How can a small protein grip a surface where oily side chains lie among charged groups and flexible loops? Covering nonpolar surface is favorable, but burying a polar group without a partner is costly. The target here is the XRE-family helix-turn-helix domain of a DNA-binding transcriptional regulator from Bacteroidota, and the binder is a 75-residue minibinder with two helices.

Target sequence: MPEKTFNRIKIMIVETGRSNNWLAKELGVSITTVSKWCTNTMQPTIESLFEIAAALDVDVRELLVSTKKHS

Starting binder: ESALEEEIEDLEERREFFERQYKRLQRLYKKYSPKGSEEFKEILEALKENIEAQLEYIKEEIEEAEEELEEEEEE

All structures and binding outcomes here are computational estimates, and none has been measured. Each mutant is made from, and compared with, the best design so far, called the template. Residues belong to the binder unless marked as the target's.

## Mutant 1

Q: Leu25 has no lasting target contact, while Leu47 rests against target Phe50 and Leu64. What does L25N+L47I do?

A: Predicted affinity rises, and this becomes the template. Ile47 meets target Ile46, Phe50 and Val60, while Asn25 and Arg24 also reach target Ile46. Fuller coverage of that oily side chain may explain the gain, though neither swap is isolated.

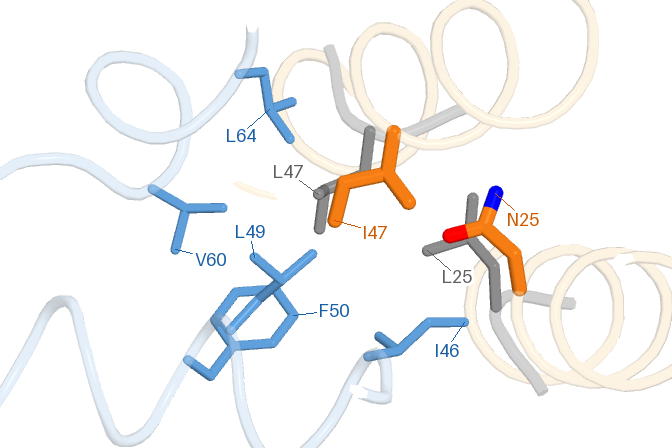
L25N+L47I near target Ile46, Phe50, Val60 and Leu64, with old side chains gray, new ones orange and target residues blue. Dashes in these pictures mark polar contacts in a single prediction; the text follows the consensus of the predictions, so the two can differ.

## Mutant 2

Q: Ser33, in the first helix, does not engage the target. Does S33D matter?

A: Predicted binding is essentially unchanged, so the template stays. Asp33 finds no partner either.

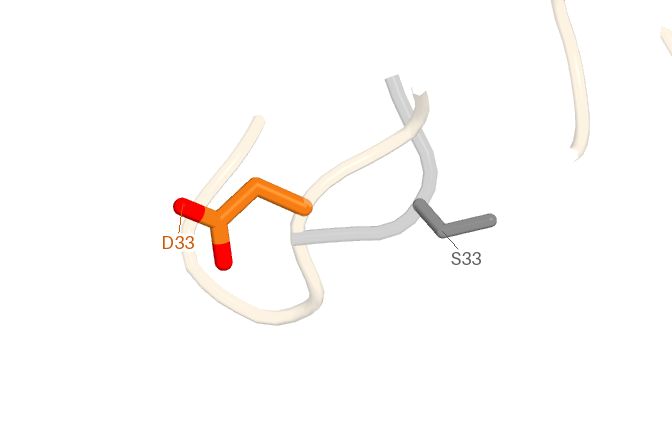
S33D, with no target residue close enough to draw.

## Mutant 3

Q: Glu39 forms a salt bridge with target Arg61 but lies near the similarly charged target Asp59. Phe40 touches target Phe50. What follows from E39Y+F40V?

A: Predicted affinity falls, and the template is kept. Tyr39 hydrogen-bonds to target Asp59, but the salt bridge is gone, and both Val40 and Ile47 are out of contact with target Phe50. These losses probably outweigh the relief from charge repulsion.

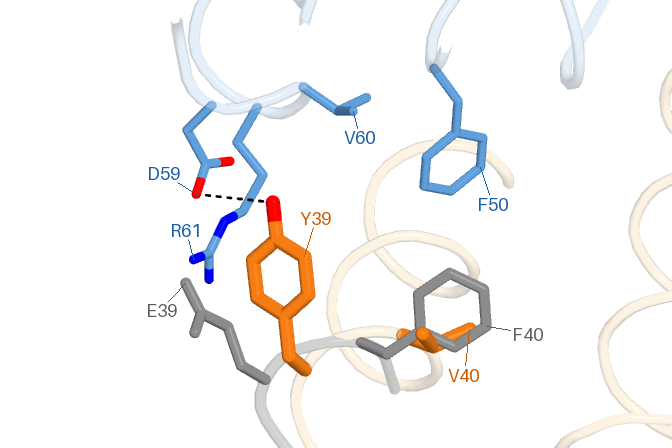
E39Y+F40V beside target Phe50, Asp59, Val60 and Arg61.

## Mutant 4

Q: Ile58, in the second helix, has no regular partner on the target. How does I58L fare?

A: Predicted affinity holds level, leaving the template in place. Leu58 also stays clear of the target.

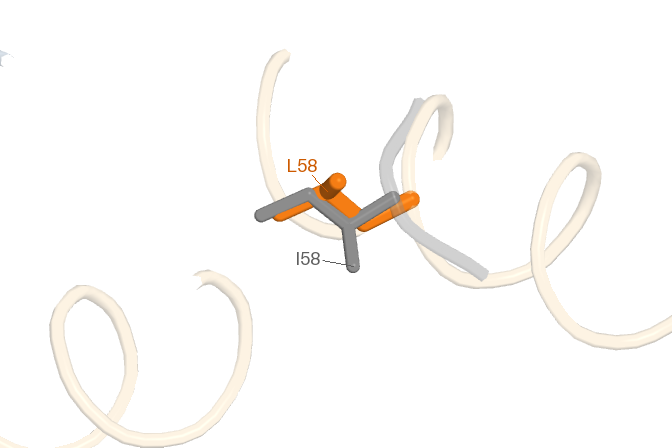
I58L, with no target residue within drawing range.

## Mutant 5

Q: Asn50 hydrogen-bonds to the backbone of target Phe6 and Val65 and touches target Leu64. Gln54 lies against target Phe6. What about N50A+Q54V?

A: Predicted binding is sharply reduced, and the mutant is dropped. No reliable bound arrangement emerges. Alanine's side chain cannot make those hydrogen bonds, a plausible cause, but the shorter Val54 may contribute.

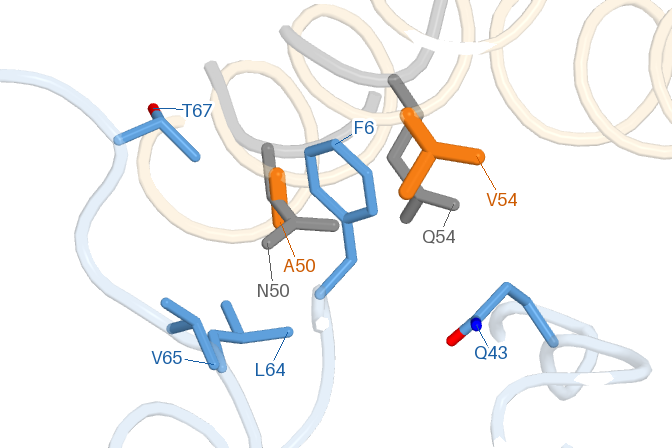
N50A+Q54V overlaid on the template's pose, near target Phe6, Leu64 and Val65.

## Mutant 6

Q: Gln21 touches target Thr45 and hydrogen-bonds to the backbone of target Ile46. Ile43 meets target Phe50, Val60 and Arg61, and Tyr57 meets target Lys4 and Phe6. What does Q21Y+I43H+Y57E bring?

A: This is a far poorer predicted binder, so the template stands. It cannot be placed on the target with confidence. Removing a hydrogen-bonding amide and making nonpolar contact positions more polar could each hurt.

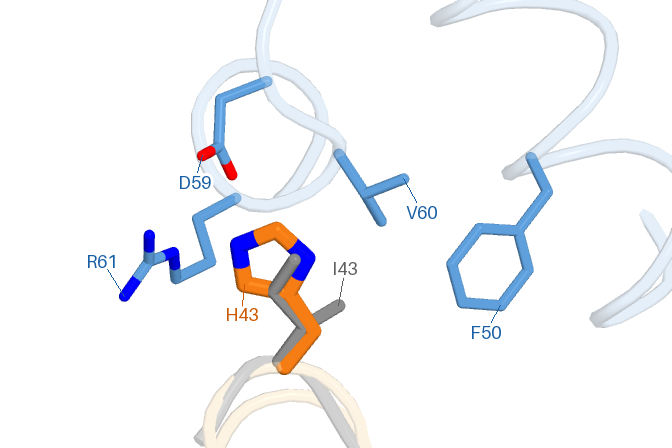
I43H overlaid on the template's pose, near target Phe50, Val60 and Arg61.

## Mutant 7

Q: Phe17 covers target Gln43 and Thr45, Gln21 bonds to the target backbone, and Ile43 adjoins target Phe50. What happens with F17W+Q21Y+I43F?

A: Predicted affinity decreases steeply, and the template is retained. The binding geometry is again uncertain. Larger rings may crowd the interface, but since mutants 6 and 7 both alter Gln21 and Ile43, blame cannot be assigned.

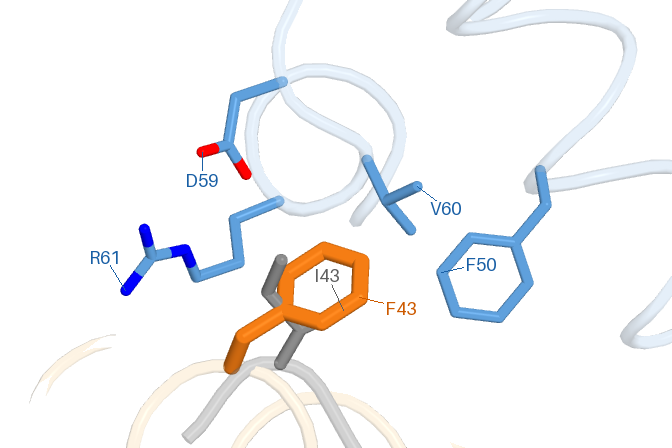
I43F overlaid on the template's pose, near target Phe50, Val60 and Arg61.

## Mutant 8

Q: Arg24 and Asn25 both touch target Ile46, and Arg24 forms a salt bridge with target Glu47. What is the effect of R24V+N25T?

A: Predicted binding is about the same, and neither swap is kept. Val24 retains contact with target Ile46 without the salt bridge, while Thr25 only grazes it. The bridge appears dispensable.

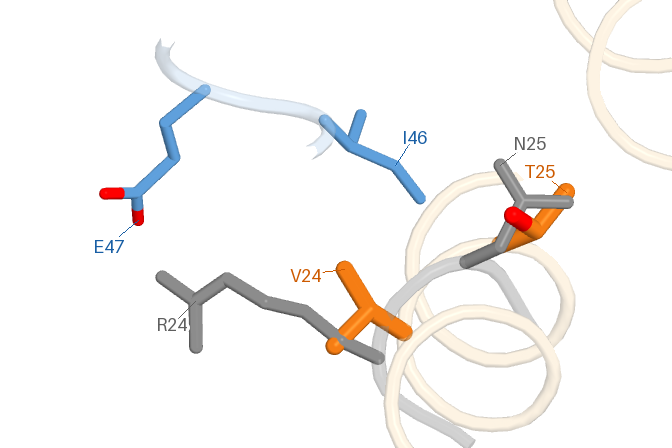
R24V+N25T beside target Ile46 and Glu47.

## Mutant 9

Q: Phe40 contacts target Phe50, Tyr57 contacts target Lys4 and Phe6, and the terminal Glu75 is free of the target. How does F40M+Y57W+E75Q compare?

A: It is a better predicted binder and becomes the template. Met40 and Trp57 keep the same partners, Gln75 has none, and Glu7 now reaches target Met1. Tryptophan's broader ring or methionine's flexibility may improve the fit.

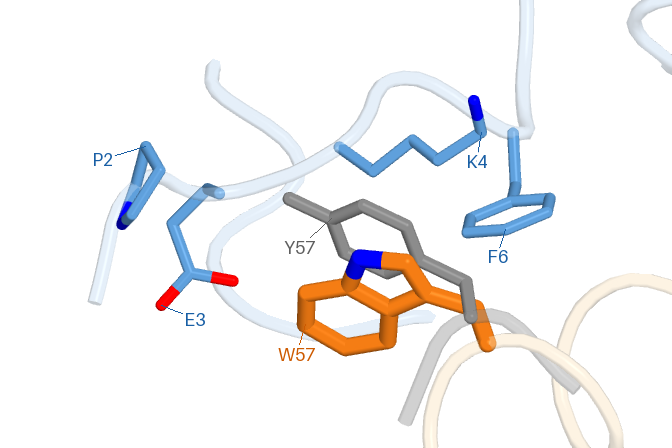
Y57W beside target Pro2, Glu3, Lys4 and Phe6.

## Mutant 10

Q: In this template, Arg24's only contact is its salt bridge with target Glu47. What does R24V do alone?

A: Predicted affinity increases, and Val24 is carried forward. It sits against target Ile46, suggesting that nonpolar contact is worth more here than an exposed ion pair. Thr25 may have masked this benefit in mutant 8, although that template also differed.

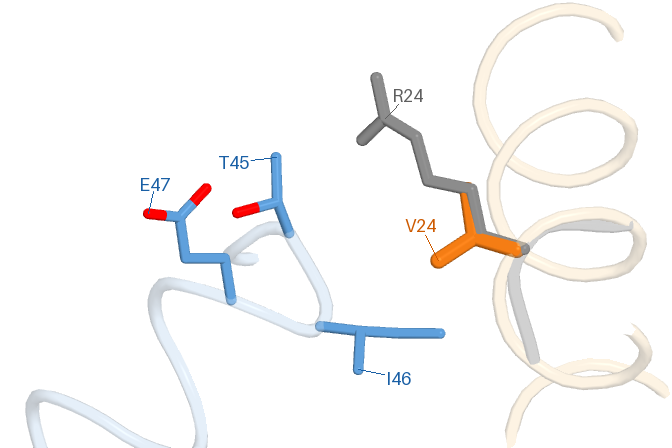
R24V beside target Thr45, Ile46 and Glu47.

## Mutant 11

Q: Glu1 makes no lasting target contact, and Ala46 touches target Arg61. What comes of E1M+A46V?

A: Predicted binding is improved, giving a new template. Met1 has no partner, Val46 still meets target Arg61, and Ile47 loses touch with target Val60. Valine may cover more of the arginine's hydrocarbon stem, though the swaps are not tested separately.

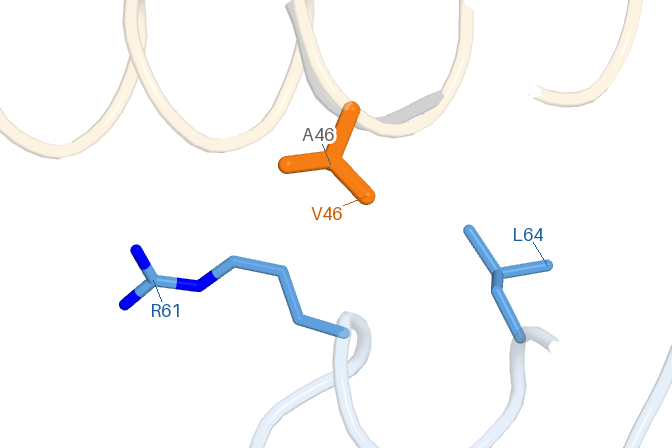
A46V beside target Arg61 and Leu64.

## Mutant 12

Q: Glu9 and Lys41 do not engage the target, and Ile51 just brushes target Ile46. Does E9A+K41V+I51L shift anything?

A: Predicted affinity hardly moves, so the template remains. The new residues are just as peripheral. Ile47 regains target Val60, while Glu7 loses target Met1.

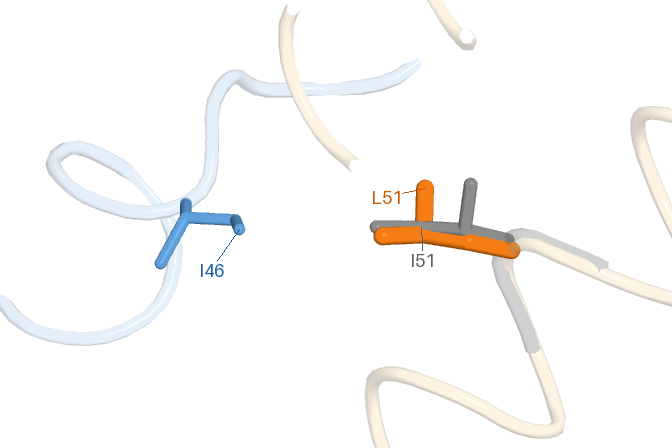
I51L near target Ile46.

## Mutant 13

Q: Met40 touches target Phe50, Gln54 target Phe6, and Glu61 target Met1. What results from M40F+Q54F+E61V?

A: The mutant is a poorer predicted binder and is set aside. Phe40 keeps its partner, Phe54 adds target Lys4, and Val61 meets target Pro2. However, Asn50 loses its bond to the target Phe6 backbone, and Arg14 its salt bridge with target Glu3. The bulky Phe54 may displace this loop.

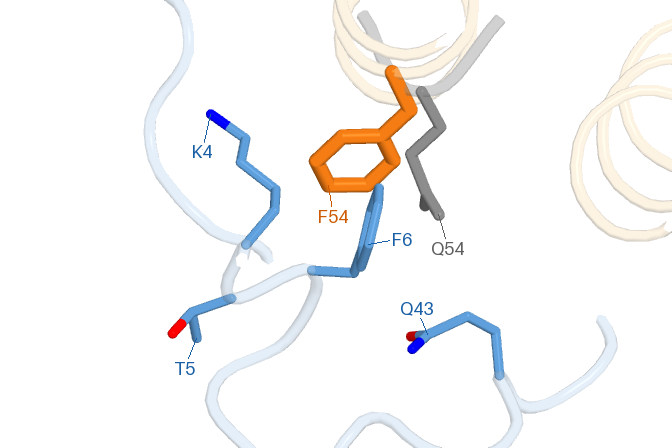
Q54F beside target Lys4, Thr5, Phe6 and Gln43.

## Mutant 14

Q: Leu11 meets target Met1, Met40 meets target Phe50, and Glu42 pairs with target Arg61. What does L11V+M40Q+E42Q do?

A: Predicted affinity falls a long way, and the template stays. Val11 and Gln40 lose their partners, neutral Gln42 only skims target Arg61, and Arg14's salt bridge disappears. Losing nonpolar contacts and charge pairs together probably explains the drop.

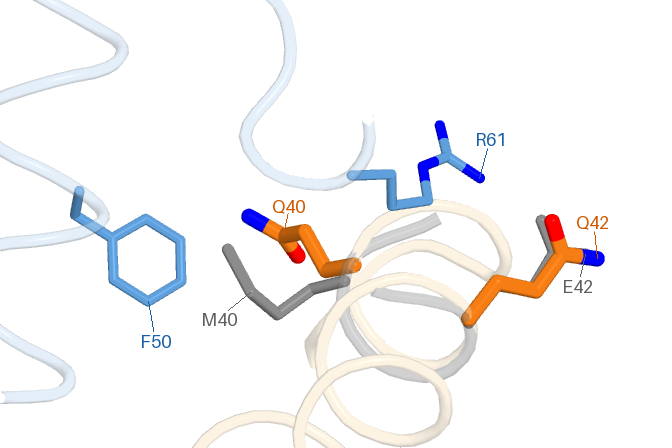
M40Q+E42Q beside target Phe50 and Arg61.

## Mutant 15

Q: Val24 lies against target Ile46, Glu49 lightly contacts target Thr67 and Lys68, and Gln54 touches target Phe6. How does V24Y+E49K+Q54I fare?

A: Predicted binding is reduced, so the swaps are discarded. Tyr24 and Ile54 keep their partners, and Lys49 brushes only target Thr67. Glu42's salt bridge is lost, as is Asn50's bond to the target Phe6 backbone. That bond also vanishes in mutant 13, suggesting that Gln54 helps support it.

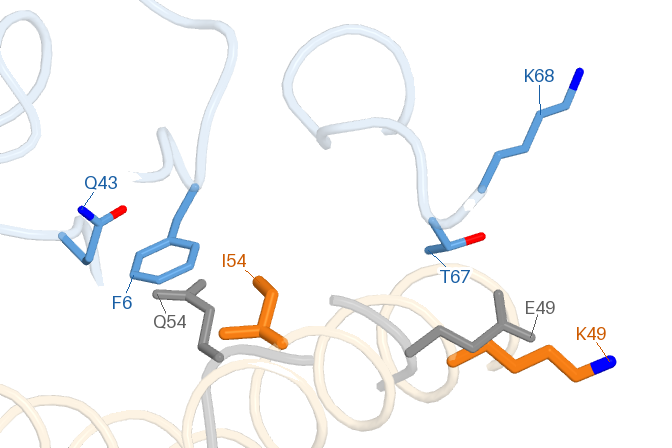
E49K+Q54I near target Phe6, Gln43, Thr67 and Lys68.

## Mutant 16

Q: Glu7 touches target Met1, Phe18 touches target Gln43, and Glu70 has no target partner. What follows from E7Q+F18V+E70A?

A: Predicted affinity rises, and the mutant becomes the template. Gln7 still meets target Met1, while Val18 and Ala70 make no lasting contact. The contacts do not explain the gain.

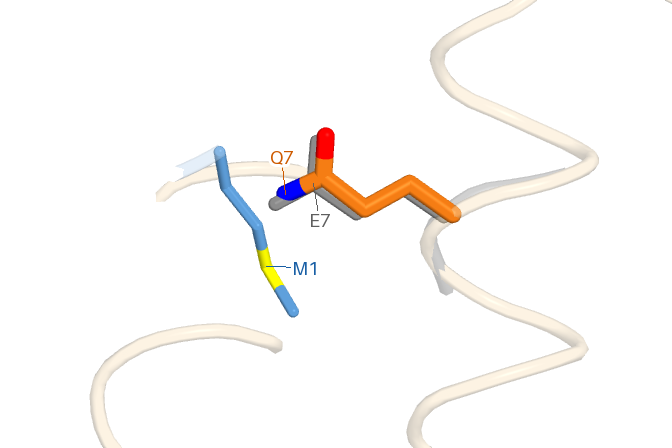
E7Q beside target Met1.

## What this target wants

Mutant 16 is the best design overall, a far better predicted binder than the start, with a confidently modelled interface.

Final binder: MSALEEQIEDLEERREFVERQYKVNQRLYKKYSPKGSEEMKEILEVIKENIEAQLEWIKEEIEEAEEELAEEEEQ

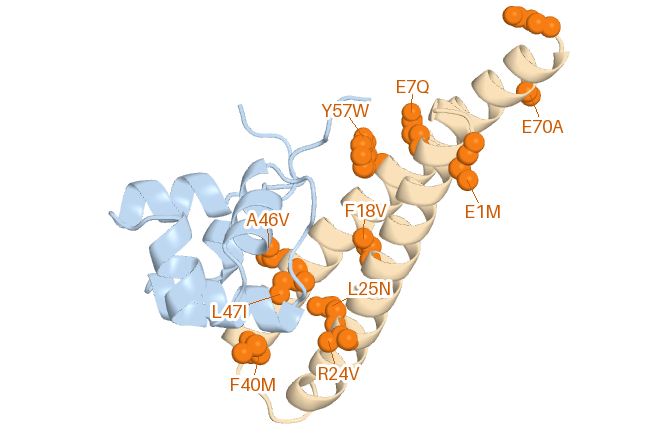
The final complex, with the target pale blue, the binder pale orange and side chains that differ from the start as orange spheres.

The predictions favor nonpolar side chains over target Ile46, Phe50, Val60 and Leu64, supplied by Val24, Met40, Ile43 and Ile47, with Asn25 alongside. Phe17 covers target Gln43 and Thr45, while Trp57 and Leu11 meet the target's N-terminal loop.

They also favor amides at Gln21 and Asn50, which bond to the target backbone, and at neighboring Gln54. Target Arg61 takes the acidic Glu39 and Glu42 plus the nonpolar Val46, and target Glu3 pairs with Arg14.

The changes to avoid, judging from mutants with several swaps, are replacing those amides, putting rings at position 43, putting a short or polar side chain at position 40, and removing the acids near target Arg61. The swaps tried at positions 9, 33, 41, 51 and 58 make little predicted difference.